# A nanobody against a 4'-phosphopantetheinyl transferase

The target is a 4'-phosphopantetheinyl transferase family protein from Micrococcaceae, possibly a single domain of it. The binder is a 121-residue nanobody. Every structure and every effect on binding here is a model's informed estimate, and none comes from an experiment.

Target: MTIVHWAVAAPPDEAELALLTAAELRRLSRLRMTGDRARFATATVLTKRAVAAELGIEPRSVELDRRCEHCGADHGRPRVPGSGLHLSIAHAGDVAGVAITRAGRIGLDVEPEAGGGVRDVAAQLLGDGERAATPADLLRYWVRKEALVKATGDGIGIGLRDVVVSAPQEPPRLISYLGRHLRARTVDLACRAGYLASVAVLTDHEVLVREEWSTR

Starting design: QVQLQESGGGLVQAGGSLRLSCAASGRIYRINSMGWYRQAPGKERELVATISILGRKDYADSVRGRFTIARDNAKNTVYLQMNSLNPEDTAVYYCNAQVSYPAFDDEEDYWGQGTQVTVSS

Folding the sequences together gives this model.
Amino acid sequence: MTIVHWAVAAPPDEAELALLTAAELRRLSRLRMTGDRARFATATVLTKRAVAAELGIEPRSVELDRRCEHCGADHGRPRVPGSGLHLSIAHAGDVAGVAITRAGRIGLDVEPEAGGGVRDVAAQLLGDGERAATPADLLRYWVRKEALVKATGDGIGIGLRDVVVSAPQEPPRLISYLGRHLRARTVDLACRAGYLASVAVLTDHEVLVREEWSTR
Amino acid sequence: QVQLQESGGGLVQAGGSLRLSCAASGRIYRINSMGWYRQAPGKERELVATISILGRKDYADSVRGRFTIARDNAKNTVYLQMNSLNPEDTAVYYCNAQVSYPAFDDEEDYWGQGTQVTVSS
């Protein structure tokens, strides 16, 4: 079972701030925009609560390891060492989300439909056999491909044209990853009206996804 | 690491125009957002404009309609076309890039050293 937890991004209350570590509070204090602070705090609290539920522990006991595998800096994939859990965090607009599974490495992406501009990236996004009729089609390609790249974690130099997926109107499927077969499953997510979202899991098993909305 | 280099600042008379550029270099995974902030003497740094990798733009109310932000994703470069400048636009302008890493959803901010824009009356 793979669970995707969503929440509306909001400024954190005192109970939510109490769940953040000193390092997370310092990171929060460096964010200059109110919206960025709301998204980070909401995503972090949501993640700690989701992990706590999976492990049967208190949310304040959850410590997320964000050390980068490549450079050691504090911008890596969120992990809970020794837990068997795979995580991916995403946020955009007024939503924050965390995908959590035991099935394999996971990537989550979400984007608002509003805002335009996605046509400007079509040449960098679409492979030779991929066609998009509308901006919504382009955005569907974008979130599906971003979820896959986040799952692999291989980001440097990845051209999204070389991450080939099924057409937006078809069930989501990875066709080719950098010219090769990659064991992955993709699922389109509802999230909420006005957003497109996708999750990818590096596994050759079927992935059952449940989406849950959290209240404060 | 990511380095940001601004150019295009200078002295201009009120009503004039300037175009700022900022190029990002170094080990770049993905730049989700690029933008411009400014800081006048004795004031806090404030947002001027941002543009996402998808081309979604946002402007401060004080510059809307006068400034235009654009981005060249292939060159990791952001531009700010500043028209109808007035003395209140005088500030150091800082380039910002919000960089994400493949498995990490939160952005890290990188800042340029700033370029002075001075608008004389």

Residues are numbered sequentially along each chain, without antibody numbering. In the starting design, Arg30 of CDR1 forms a salt bridge with the target's Glu146. In CDR2, Ile53 and Leu54 lie against the target's Trp142, and Arg56 pairs with its Glu111. CDR3 runs past the target's His75 loop, with Asp105 and Asp106 pairing with the target's Lys150 and Arg27, respectively.

Each trial makes one or more swaps in the nanobody and is compared with the working design, the best found up to that point.

## CDR1 and the two sides of CDR3

Problem: What does R30I, in CDR1, do to the starting design?

Solution: Predicted affinity falls sharply, and the swap is dropped. The binder's Arg30 pairs with Glu146 on a target helix, whereas isoleucine is short, branched and uncharged. Losing that pairing is a plausible cause, but the model cannot place the variant reliably, so its new contacts are unknown.

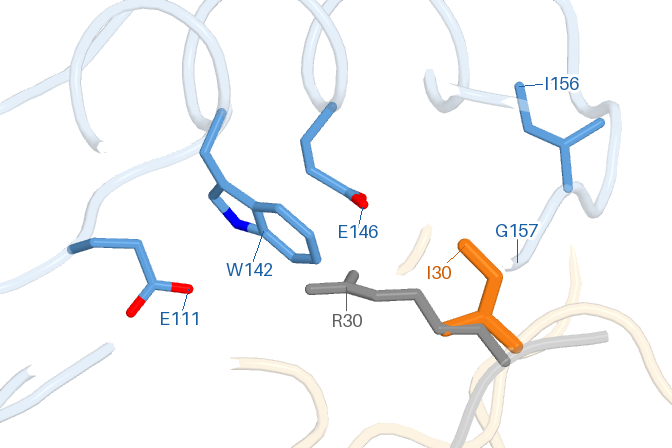
R30I near the target's Trp142, Glu146 and Ile156, with the old side chain gray, the new one orange and target residues blue, as in the other close-ups. The close-ups each come from a single predicted structure, whose polar contacts are dashed; a bond that most other predictions lack is treated as absent in the text.

Problem: How does V99I, early in CDR3, compare?

Solution: Computed binding is about the same, and valine stays. Neither side chain keeps a steady contact with the target, so the extra carbon probably has nothing to act on.

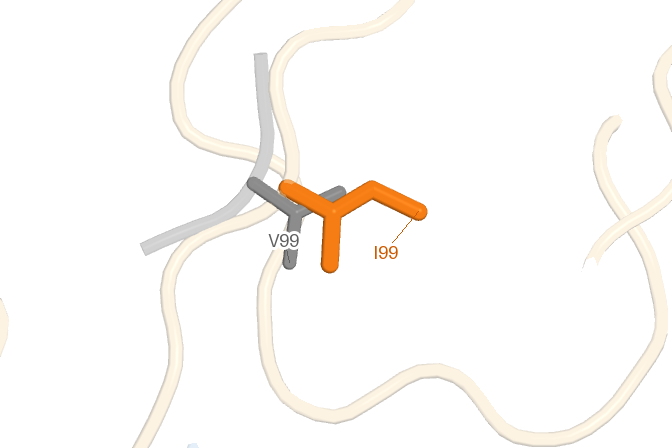
V99I, with no target residue close enough to draw.

Problem: What follows from D106L/E107T/E108D, further along CDR3?

Solution: The variant is far more likely to bind, by the model, and becomes the working design. Leu106 gives up the aspartate's salt bridge with the target's Arg27, but packs against that arginine and the target's Phe40, Arg66 and His75. Thr107 preserves a backbone hydrogen bond to Arg27. Asp108 leaves the target's His75 and forms salt bridges with the target's Arg27 and Arg30.

Nearby, the binder's Phe104 gains packing on the target's Val149 and Lys150, and Asp105 pairs with the target's Arg66. Leucine suits a pocket of rings and arginine stems, and the charge pairing moves along to position 108. That may explain the gain, though no single swap can take the credit.

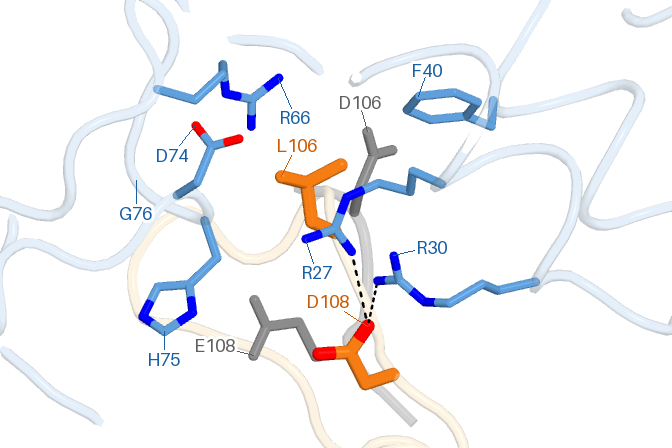
D106L and E108D among the target's Arg27, Arg30, Phe40, Arg66 and His75.

Problem: What does V99I do in this new setting?

Solution: Predicted affinity again holds level, so the swap is left out. Even with the changes along the loop, neither valine nor isoleucine engages the target steadily.

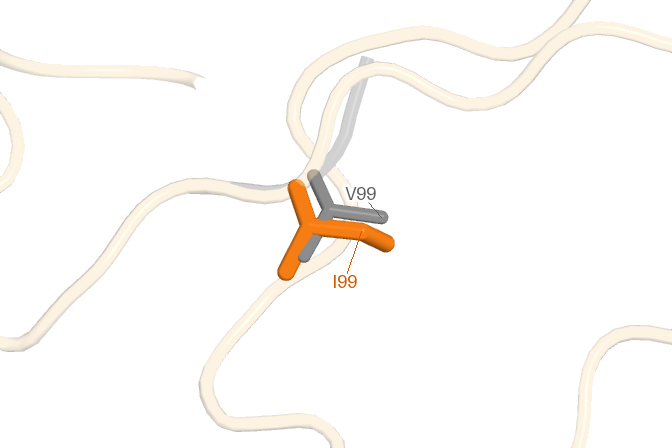
V99I, with no target residue within drawing range.

## CDR2 and the Phe40 pocket

Problem: What is the effect of G55S, in CDR2?

Solution: Computed binding goes up, and Ser55 joins the working design. Glycine only grazes the target's Gly117 and Asp120, where a loop leads into a helix. Serine packs against both and hydrogen-bonds to Asp120, while the binder's Arg56 gains packing on the target's Pro112. A small hydroxyl group seems well matched to this gap beside a carboxylate.

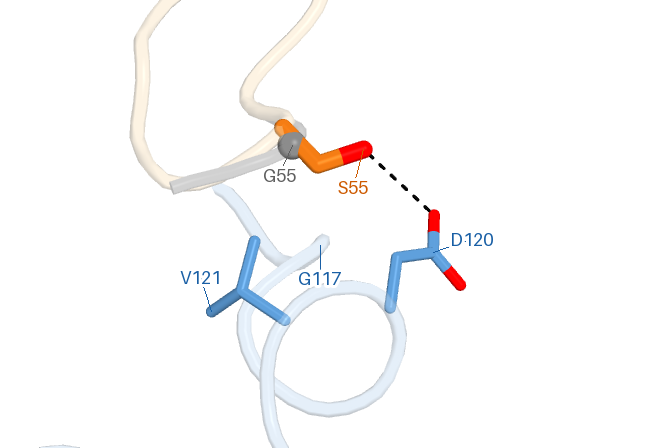
G55S beside the target's Gly117, Asp120 and Val121.

Problem: How does the design respond to L106A, in CDR3?

Solution: It is far inferior by the score, and leucine stays. Alanine still touches the target's Arg27 and Phe40 but no longer reaches Arg66 or His75. The binder's Pro102 also loses contact with the target's His70. Both alanine and leucine are nonpolar, which suggests that the pocket needs enough bulk to span it.

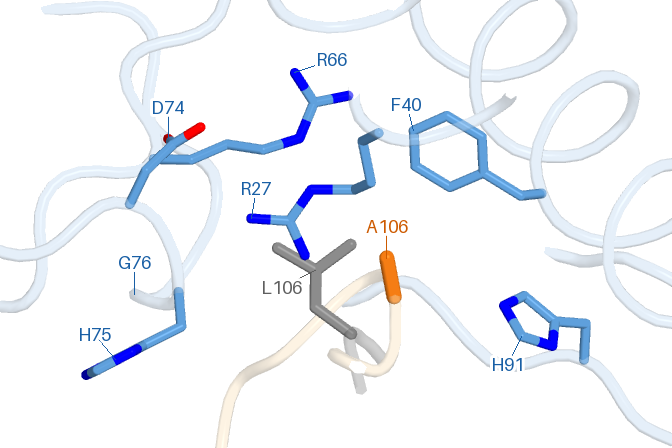
L106A among the target's Arg27, Phe40, Arg66 and His75.

## The flanks of the loops

Problem: What comes of Y29E in CDR1 together with Y101D/D109S in CDR3?

Solution: Predicted affinity drops steeply, and all three swaps are discarded. In the working design, Tyr29 rests on the target's Ile156 and Tyr101 on its His75, while Asp109 only skims its Arg30 and Arg32. The variant has no dependable modelled position on the target. Replacing aromatic rings with acids could remove useful packing, but the effects cannot be separated.

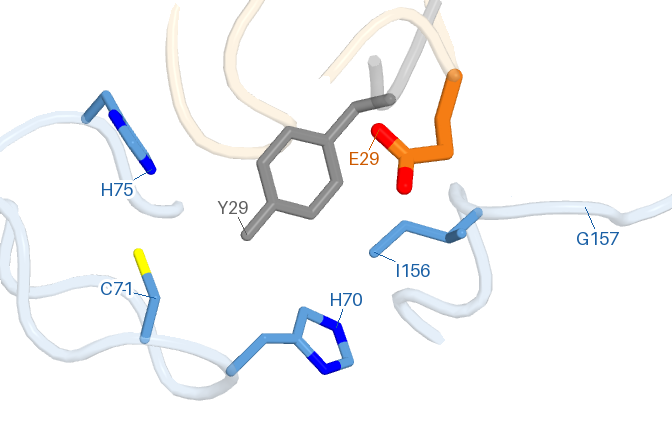
Y29E, with the variant laid onto the earlier design's pose, near the target's His70, His75, Ile156 and Gly157.

Problem: What does N96F, at the base of CDR3, bring?

Solution: The variant is about as likely to bind, by the model, and Asn96 remains. Neither the amide nor the larger ring holds a contact with the target, so the added nonpolar surface apparently goes unused.

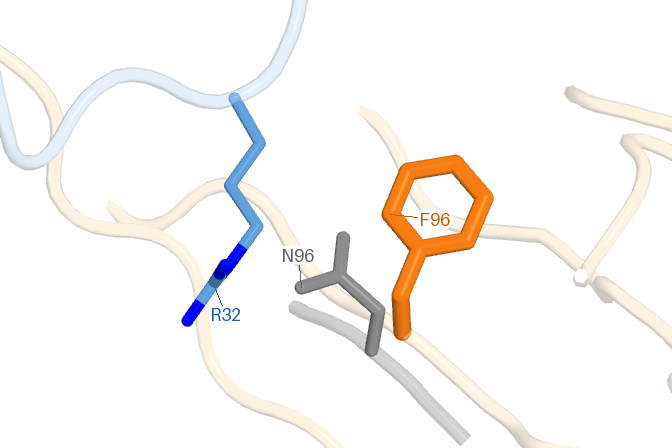
N96F near the target's Arg32.

Problem: How does I53V in CDR2 fare alongside N96D/Y101D in CDR3?

Solution: Computed binding goes down a long way, and the working design stands. Val53 packs on the target's Trp142 as isoleucine does, and Asp96 gains a salt bridge with the target's Arg32. Asp101, however, loses the tyrosine's contact with the target's His75. The binder's Pro102, Phe104 and Asp108 also part from the target's His70, Val149 and Arg30, respectively.

The new salt bridge does not rescue the combination. Y101D appears in both this variant and Y29E/Y101D/D109S, which makes it a suspect, though it is not tested alone.

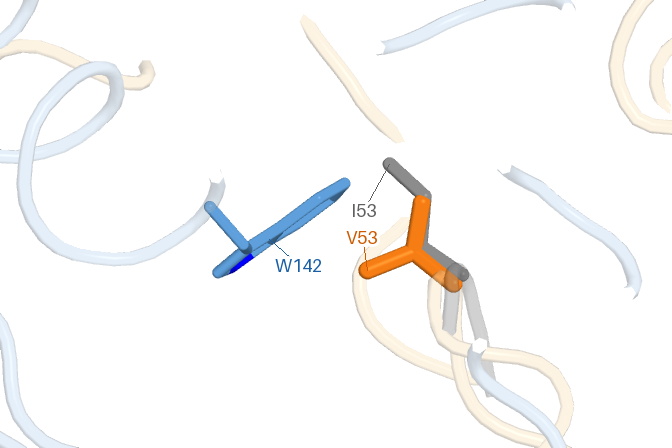
I53V beside the target's Trp142.

## The middle of CDR3 and the Glu146 helix

Problem: What happens with P102G/F104Y/D105Y, in the middle of CDR3?

Solution: The variant is inferior by the score and is set aside. Gly102 loses the proline's contact with the target's His70. Tyr104 lies on the target's Gly76 and Arg77, whereas phenylalanine lies on Val149, Lys150 and Gly155. Tyr105 makes no steady contact, giving up the aspartate's salt bridge with the target's Arg66 and its contacts with Ile89 and His91.

The whole binder shifts. Its Asp108 gains a hydrogen bond to the target's His75, but Gln98, Ala103 and Leu106 lose the target's Asp36, Arg77 and Arg66, respectively. A more flexible loop and a missing charge could both contribute.

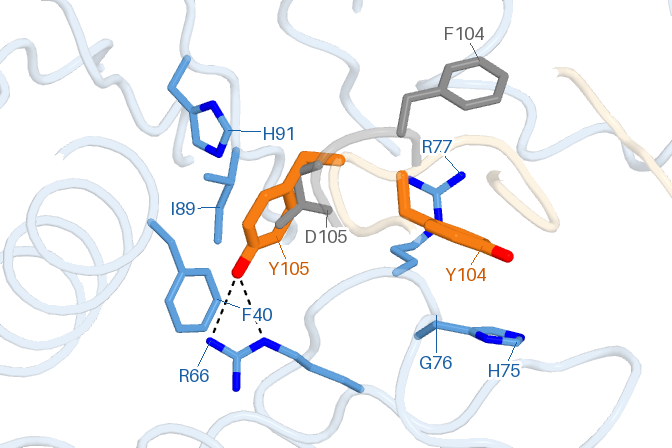
D105Y and F104Y near the target's Arg66, Gly76, Arg77, Ile89 and His91.

Problem: Where does R30T, in CDR1, leave the design?

Solution: It is much less likely to bind, by the model, so arginine stays. Threonine packs on the target's Ile156 and makes no salt bridge with Glu146. The binder's Ile53 also picks up Ile156, and Arg56 gains a hydrogen bond to the backbone of the target's Ala114. Meanwhile Tyr29, Arg56 and Pro102 lose packing on the target's Ile156, Pro112 and His70, respectively.

Isoleucine and threonine are both short and uncharged, and each brings a large predicted loss on its own. Position 30 therefore seems to need the arginine's reach and positive charge.

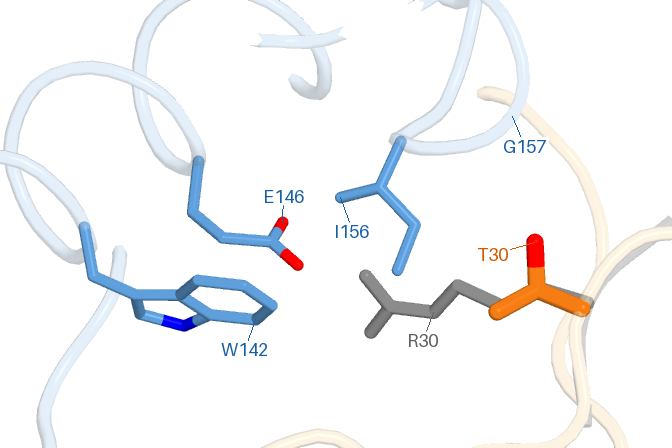
R30T near the target's Trp142, Glu146, Ile156 and Gly157.

Problem: What does F104S, in CDR3, change?

Solution: Predicted affinity rises, and Ser104 is carried forward. The phenylalanine's packing on the target's Val149, Lys150 and Gly155 disappears. Serine instead sits against the target's Gly76 and hydrogen-bonds to the backbone of His75 and Gly76.

The neighbors adjust too. The binder's Ala103 now packs on the target's Lys150, and Asp105 bonds to the target's His91 through its side chain in place of a backbone bond. The binder's Arg30 adds a hydrogen bond to the backbone of the target's Gly157. A small polar residue may let CDR3 settle against exposed backbone in a way the ring does not.

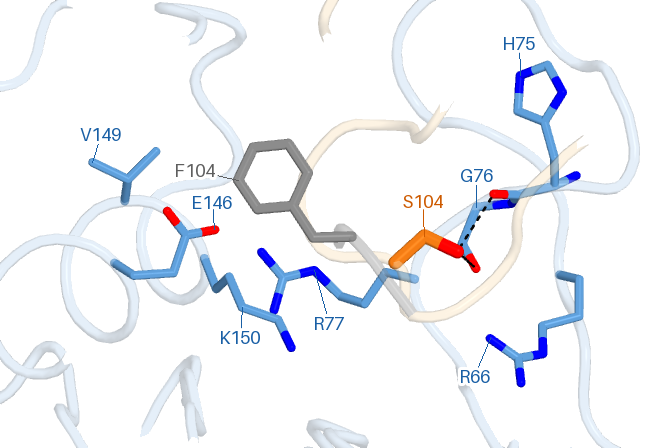
F104S among the target's His75, Gly76, Val149 and Lys150.

## CDR3 near the target's Arg30 and His75

Problem: What is the result of D109T, late in CDR3?

Solution: Computed binding is essentially unchanged, and the swap is not adopted. Asp109 only brushes the target's Arg30, and threonine has no steady contact. The binder's Asp108 loses its salt bridge with that arginine, which suggests this pairing contributes little.

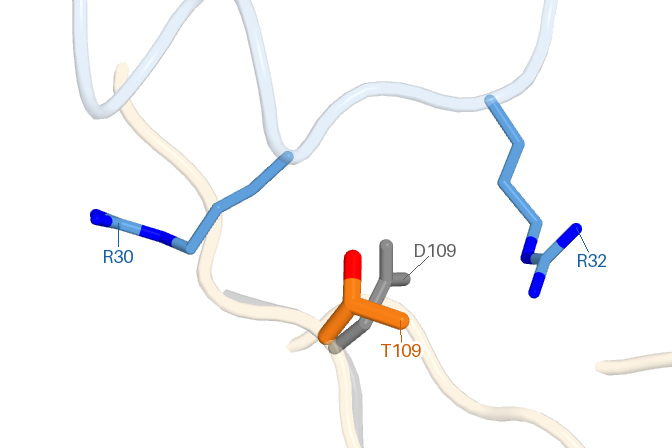
D109T near the target's Arg30 and Arg32.

Problem: And how does D109S compare?

Solution: It is on a par by the score, so Asp109 remains. Serine also stays clear of the target. Asp108 again loses the target's Arg30, and the binder's Gln98 loses its hydrogen bond to the target's Asp36. This edge appears tolerant, making D109S an unlikely sole cause of the predicted loss with Y29E/Y101D/D109S.

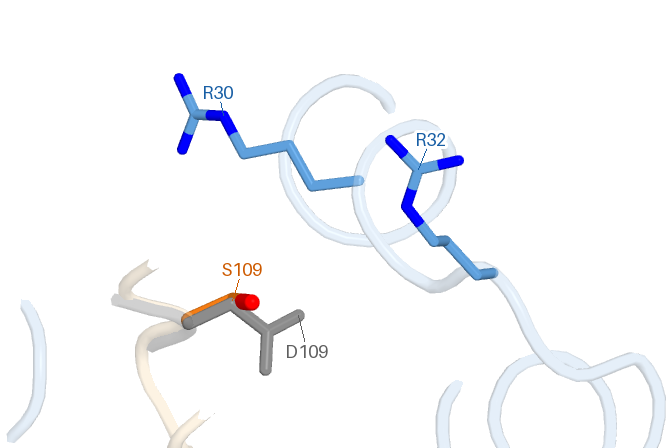
D109S near the target's Arg30 and Arg32.

Problem: What does I53V in CDR2 do together with Y101W/S104Y in CDR3?

Solution: Predicted affinity falls heavily, and none of the swaps is kept. Val53 retains the target's Trp142 but loses Ile158, which isoleucine now reaches. Trp101 packs on the target's His75 as tyrosine does. Tyr104 merely grazes the target's Lys150, giving up the serine's hydrogen bonds to the His75 and Gly76 backbone.

The binder's Leu54 and Arg56 gain contacts with the target's Val118 and Gly116. Against that, the binder's Arg30 loses its bond to the target's Gly157, and Asp105 trades its side-chain bond and packing with the target's His91 for a backbone bond. The loss fits a preference for a small residue at 104, although the other swaps may share the blame.

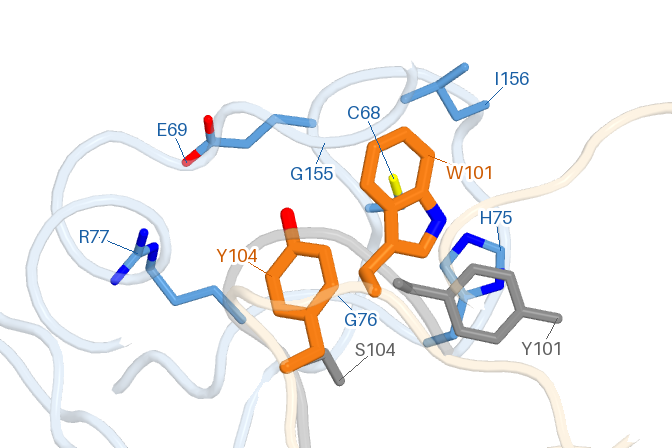
S104Y and Y101W near the target's His75, Gly76, Arg77 and Gly155.

## The whole interface

The best design overall carries G55S/F104S/D106L/E107T/E108D. It is far more likely to bind than the starting design, by the model, and its interface is predicted with confidence.

Final design: QVQLQESGGGLVQAGGSLRLSCAASGRIYRINSMGWYRQAPGKERELVATISILSRKDYADSVRGRFTIARDNAKNTVYLQMNSLNPEDTAVYYCNAQVSYPASDLTDDYWGQGTQVTVSS

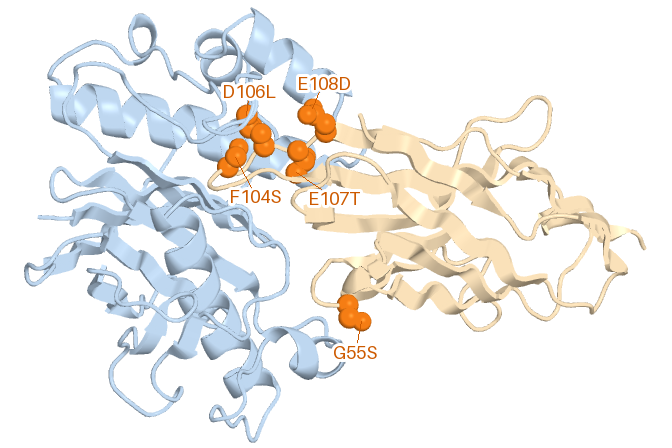
The final complex, with the target pale blue, the binder pale orange and the side chains that differ from the start as orange spheres.

The predictions most clearly favor a long, positive side chain at binder position 30, facing the target's Glu146, and a leucine-sized nonpolar one at 106, among the target's Arg27, Phe40, Arg66 and His75. They also favor small hydroxyl side chains at 55, beside the target's Asp120, and at 104, against the backbone of its His75 and Gly76.

With less direct evidence, they favor keeping aromatic rings at binder positions 29 and 101, proline at 102, and acids at 105 and 108, facing the target's Arg66 and Arg27. In CDR2, Ile53 and Leu54 cover the target's Trp142 and Arg56 pairs with its Glu111, though none is tested alone. The single swaps at 96, 99 and 109 make little predicted difference.

The changes to avoid, by these predictions, are a short neutral residue at 30, alanine at 106 and a return to phenylalanine at 104. Acids at 29 or 101, valine at 53, tryptophan at 101, glycine at 102 and tyrosine at 104 or 105 also call for caution, since they appear only in combinations whose computed binding goes down.